Designing a nanobody against an ArsR-type helix-turn-helix protein

The starting design is a 112-residue nanobody that lies across the helices of an HTH ArsR-type domain-containing protein from Spirochaetales. All structures and outcomes here are computed, and none has been confirmed by experiment.

Target sequence: MEIDFAKGSLILKAIADPTRICIVHILSCDEMCVCDLQEYFKLTQPTLSHHLGQLKAVGVVTSRREGKWMYYSINRDVVKFLTGFLDSVFLPGSECLCRTLETFGTGKETSC

Starting nanobody: EVQLVESGGGLVQAGGSLRLSCVASGIDIEDDLMAWYRQPPGNERDWVATIEGSDTIDADSVKGRFTVSRDNAKNTLYLQMNSLEPEDTATYYCWDSEADIWGQGTLVTVSS

Residues are numbered sequentially along each chain, not by an antibody scheme. The binder's CDR2 covers a helical patch formed by target A6, K7, L10, I11 and V58, with a salt bridge to target K13. Binder W47, T50 and W95 gather around target A57, while framework Y37 and R45 meet target K56 and framework E44 pairs with target R65. Each step makes replacements in the parent sequence, meaning the leading design at that point, and is compared with it.

1. What happens with T50F and D55M together? In the binder's CDR2, T50 hydrogen-bonds to the backbone of target A57, and D55 rests against target A6 and L10. Predicted affinity is much lower, and the variant cannot be placed reliably on the target. Phenylalanine adds bulk and lacks a hydroxyl, which may be the trouble, but the two replacements cannot be judged separately.

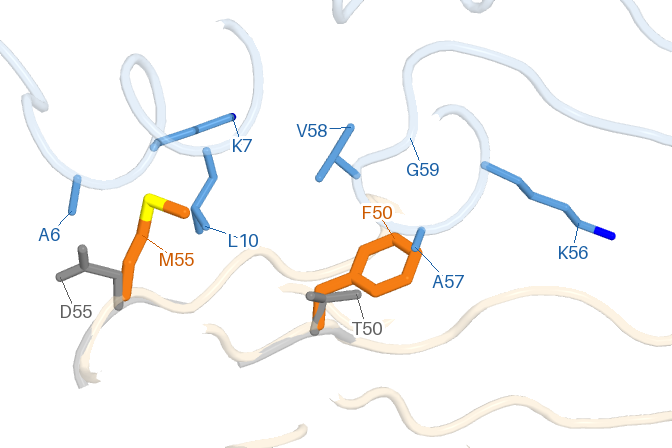
T50F and D55M laid onto the parent's pose near target A6, L10 and A57, with old side chains gray, new ones orange and target residues blue. These views use one predicted model apiece and draw its polar contacts as dashes; the discussion ignores those that don't recur across predictions.

2. What does I57A do? Binder I57, in CDR2, nestles among target K7, L10, I11 and V58. The replacement lowers predicted affinity and leaves the binding position uncertain. Alanine is probably too short to fill this largely nonpolar patch.

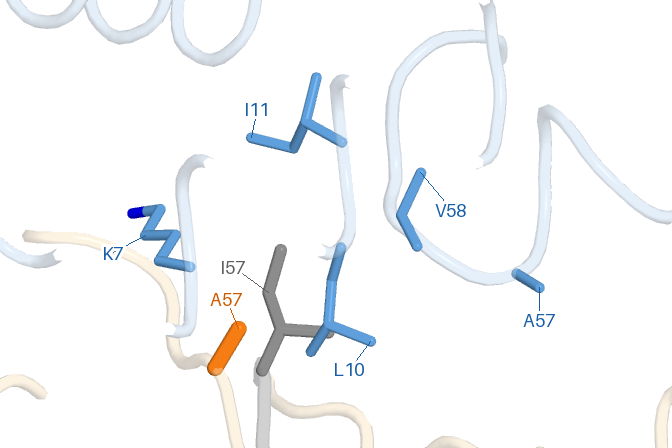
I57A with target K7, L10, I11 and V58.

3. How do T50P and I57T fare as a pair? Binder T50 supplies the hydrogen bond to target A57, and binder I57 covers the patch around target L10 and I11. Predicted affinity is far lower, with no dependable docked structure. Proline removes a hydroxyl and may distort the backbone, while threonine brings polarity to a greasy site; either could be responsible.

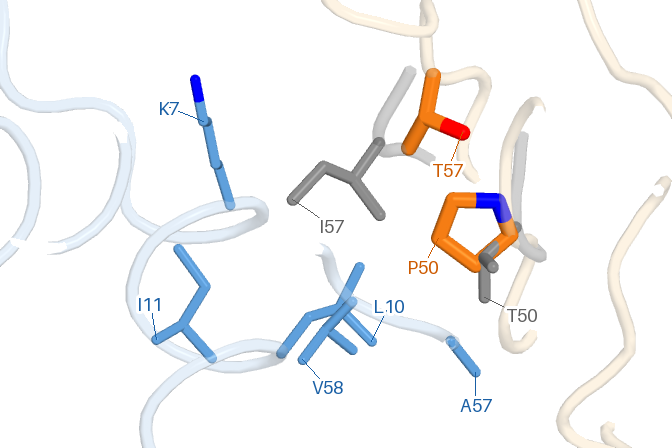
I57T and T50P laid onto the parent's pose, near target L10, I11, A57 and V58.

4. What follows from W95L? Binder W95, in CDR3, lies against target A57. Predicted affinity drops sharply, and no clear binding arrangement emerges. Leucine is also hydrophobic, so the site seems to need something more specific, perhaps the breadth of the tryptophan ring.

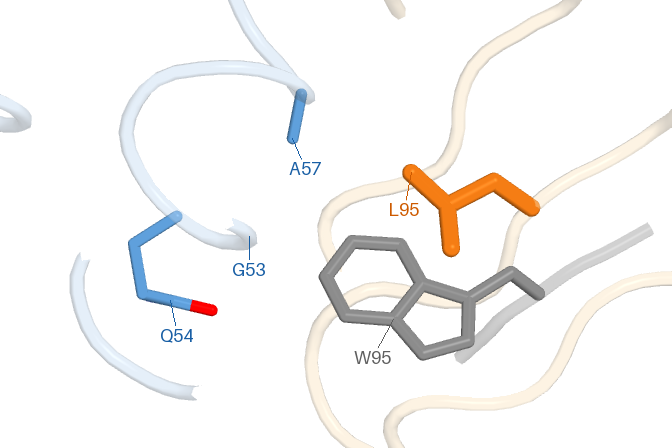
W95L beside target G53, Q54 and A57.

5. What is the effect of D55L? Binder D55 holds a carboxylate against target A6 and L10. Predicted affinity is higher, and D55L joins the parent sequence. Leucine touches the same residues, and binder W95 gains a contact with target Q54. A nonpolar side chain of moderate size probably suits this surface better than a charge that must shed water to sit there.

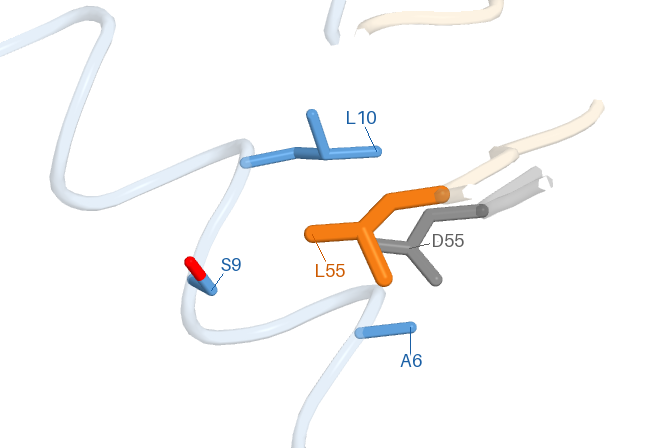
D55L next to target A6, S9 and L10.

6. What comes of combining I57M with W95R? Binder I57 sits among target K7, L10, I11 and V58, and binder W95 now leans on target Q54. The pair gives much lower predicted affinity and an unsettled placement. Methionine is more flexible than isoleucine, and arginine puts a charge where an aromatic ring was, but their separate effects are unknown.

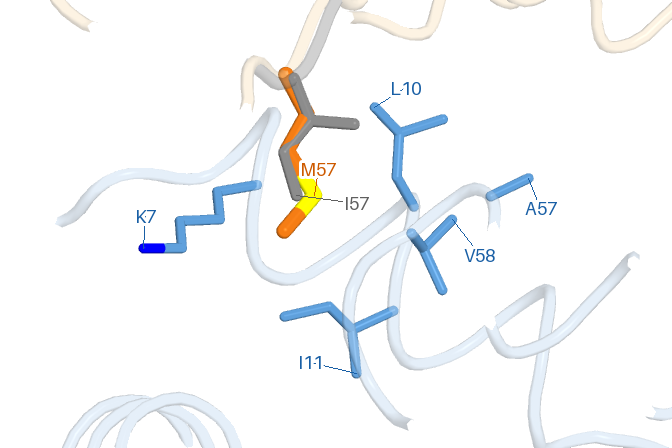
I57M among target K7, L10, I11 and V58.

7. How does I57A behave with leucine at binder position 55? Binder I57 still contacts target K7, L10, I11 and V58. As in step 2, predicted affinity is lower and the docking is unreliable. The nearby leucine apparently cannot make up for the missing isoleucine.

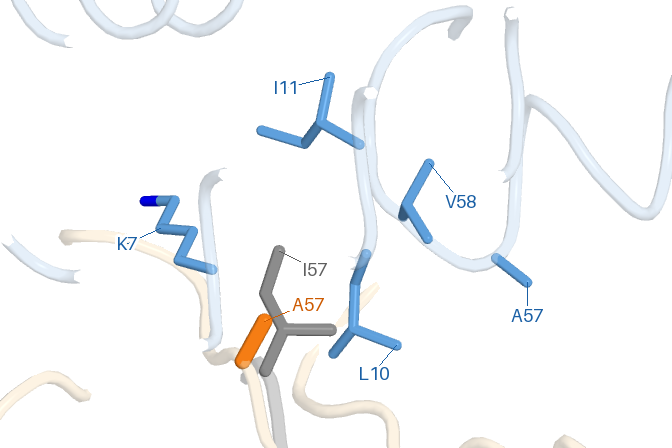
I57A facing target K7, L10, I11 and V58.

8. What does S97T change? In the parent sequence, CDR3 residue S97 hydrogen-bonds to target Q54. Predicted affinity is much lower, and the complex takes no well-defined form. Threonine keeps the hydroxyl, so its extra methyl group may crowd the site or alter the loop, though the contacts do not establish a cause.

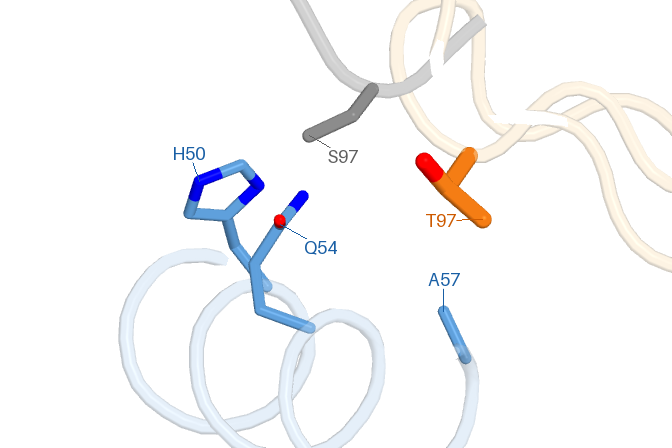
S97T near target H50, Q54 and A57.

9. What do E98K and D100E do together? Both lie in the binder's CDR3, where E98 has no consistent target partner and D100 touches and hydrogen-bonds to target H50. Predicted affinity rises, and both replacements are carried forward. Binder K98 likewise finds no regular partner, E100 keeps the interactions with H50, and W95 shifts from target Q54 to target A57. The longer acid might reach the histidine more comfortably, or the charge reversal might act indirectly; neither can be credited alone.

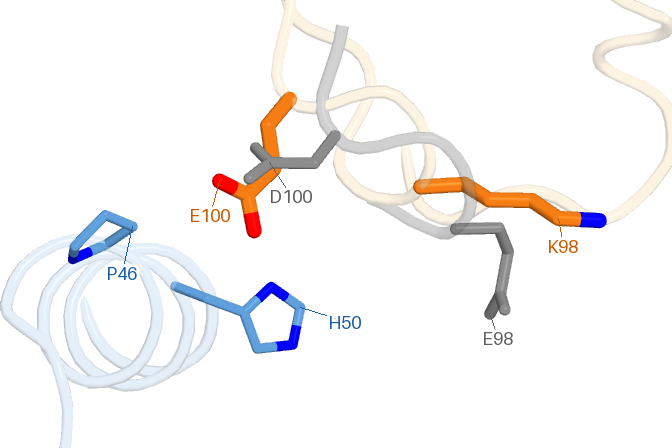
D100E and E98K with target P46 and H50.

10. How does L55F compare? Binder L55 lies against target A6 and L10. With phenylalanine, predicted affinity is far lower. The ring touches the same residues, so the contacts do not explain the loss. Set beside step 5, the result suggests that size and shape matter here as well as hydrophobicity.

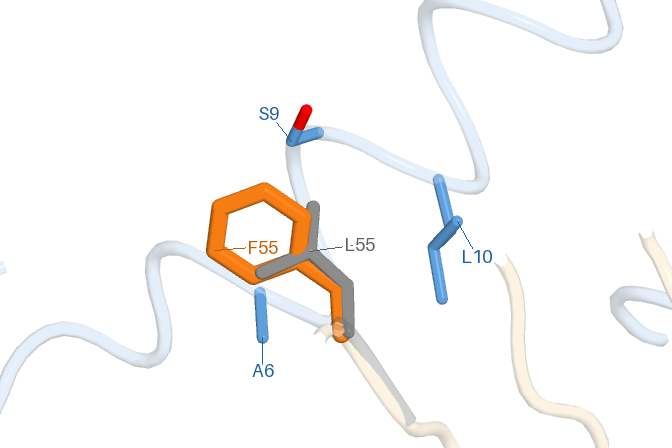
L55F alongside target A6, S9 and L10.

11. What results from E52L with E100D? Binder E52, in CDR2, forms a salt bridge with target K13, and binder E100 touches and hydrogen-bonds to target H50. Predicted affinity falls steeply, and the nanobody's position becomes doubtful. Leucine cannot pair with lysine, which is a plausible cause, but the return to aspartate at position 100 may also contribute.

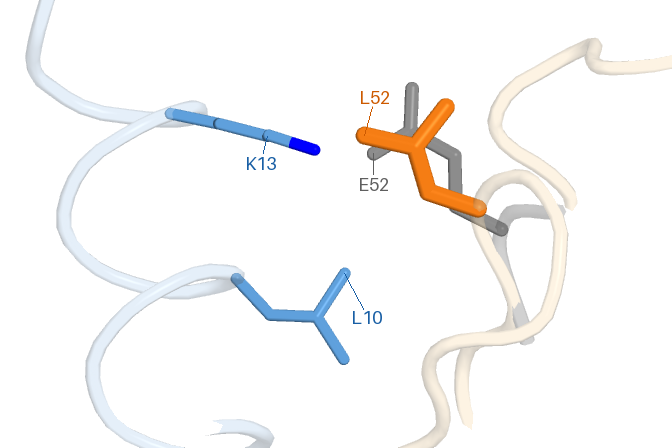
E52L near target L10 and K13.

12. What about T50S? Binder T50 hydrogen-bonds to the backbone of target A57. Serine gives higher predicted affinity and becomes part of the parent sequence. The hydrogen bond remains, so the gain may come from dropping a methyl group in a tight space while keeping the hydroxyl.

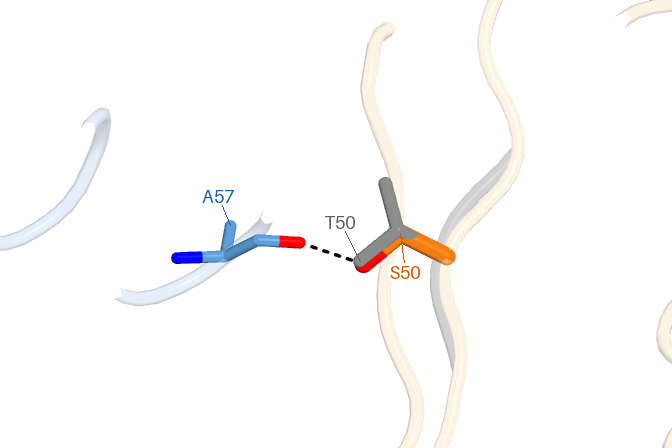
T50S beside target A57.

13. What happens with I57F? Binder I57 occupies the patch made by target K7, L10, I11 and V58. Predicted affinity is much lower, with no trustworthy placement. Since alanine also loses ground here, the patch appears to need a particular fit, and a rigid ring is probably too large or the wrong shape.

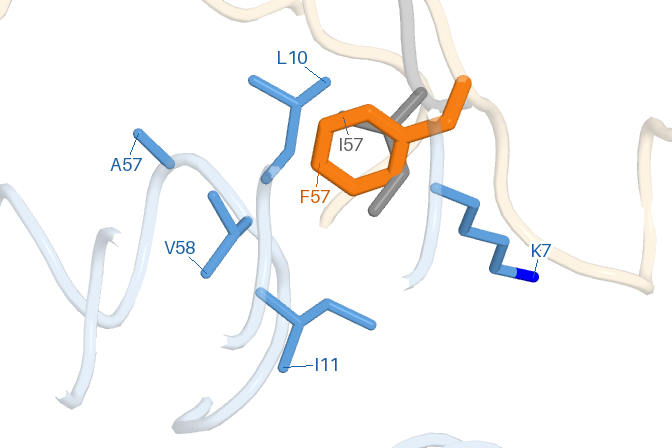
I57F with target K7, L10, I11 and V58.

14. What is the effect of L33H? Binder L33, in CDR1, rests against target A57 in the parent sequence. The variant has far lower predicted affinity. Histidine hydrogen-bonds to target Q54 instead, and binder S97 gains a hydrogen bond to the same glutamine. These polar contacts seem a poor exchange for leucine's nonpolar cover of the alanine.

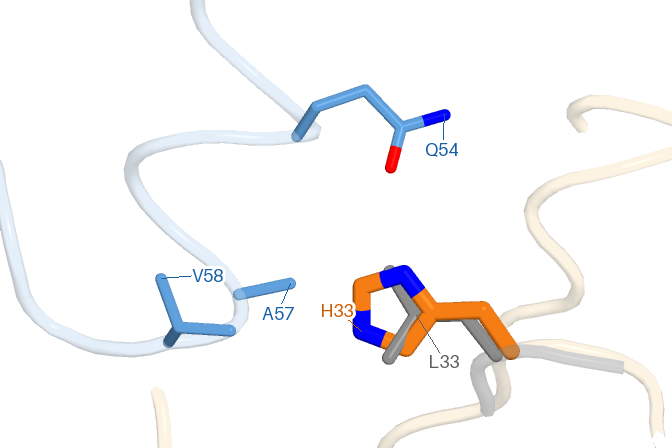
L33H near target Q54, A57 and V58.

15. How does S50N fare? Binder S50 carries the hydrogen bond to the backbone of target A57. Predicted affinity drops a long way, and the variant does not dock convincingly. Asparagine can form hydrogen bonds too, but its larger amide may not fit, in keeping with the advantage of serine over threonine.

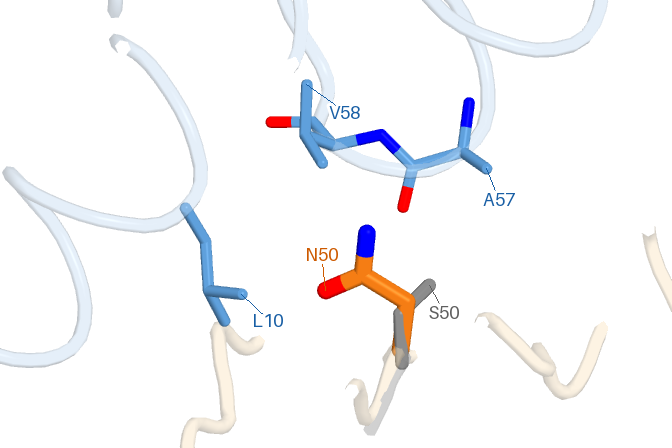
S50N laid onto the parent's pose, near target L10, A57 and V58.

16. What do I57V and W95L do in combination? Binder I57 contacts target K7, L10, I11 and V58, while binder W95 lies over target G53 and A57. Predicted affinity is much lower, and the binding arrangement is unresolved. Both replacements remove nonpolar surface. W95L is costly by itself in step 4, so this result says little about valine.

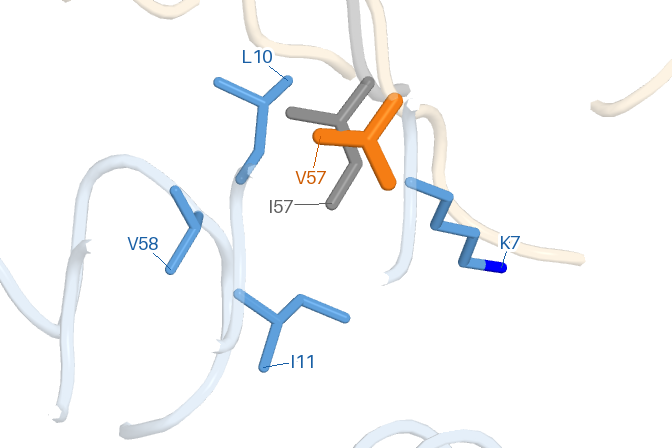
I57V among target K7, L10, I11 and V58.

The best design overall comes from step 12 and carries T50S, D55L, E98K and D100E. Its predicted affinity is much higher than that of the starting nanobody, and its modelled interface is moderately certain.

Final nanobody: EVQLVESGGGLVQAGGSLRLSCVASGIDIEDDLMAWYRQPPGNERDWVASIEGSLTIDADSVKGRFTVSRDNAKNTLYLQMNSLEPEDTATYYCWDSKAEIWGQGTLVTVSS

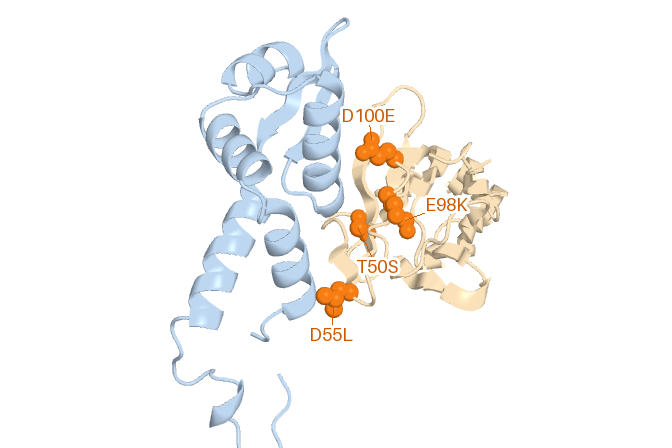
The whole final complex, with the target pale blue, the binder pale orange and the side chains that differ from the start shown as orange spheres.

On the target patch formed by A6, K7, L10, I11 and V58, the predictions favor medium-sized aliphatic side chains: leucine at binder position 55 and isoleucine at 57. Around target A57, they favor a small hydroxyl at binder position 50 for the backbone hydrogen bond, with nonpolar cover from binder L33 and W95. Serine is preferred to threonine at binder position 97.

The favored design also has acids facing target K13 and H50, at binder positions 52 and 100, although neither these nor binder K98 is tested alone. Framework Y37, E44 and W47 meet target K56, R65 and A57 respectively, but are never varied. Binder D60 remains close to the like-charged target D77, with unknown effect.

The predictions argue against phenylalanine at binder positions 55 and 57, alanine at 57, larger side chains at 50, leucine in place of W95, and histidine in place of L33. This target appears to reward closely fitted side chains more than added bulk or extra hydrogen bonds.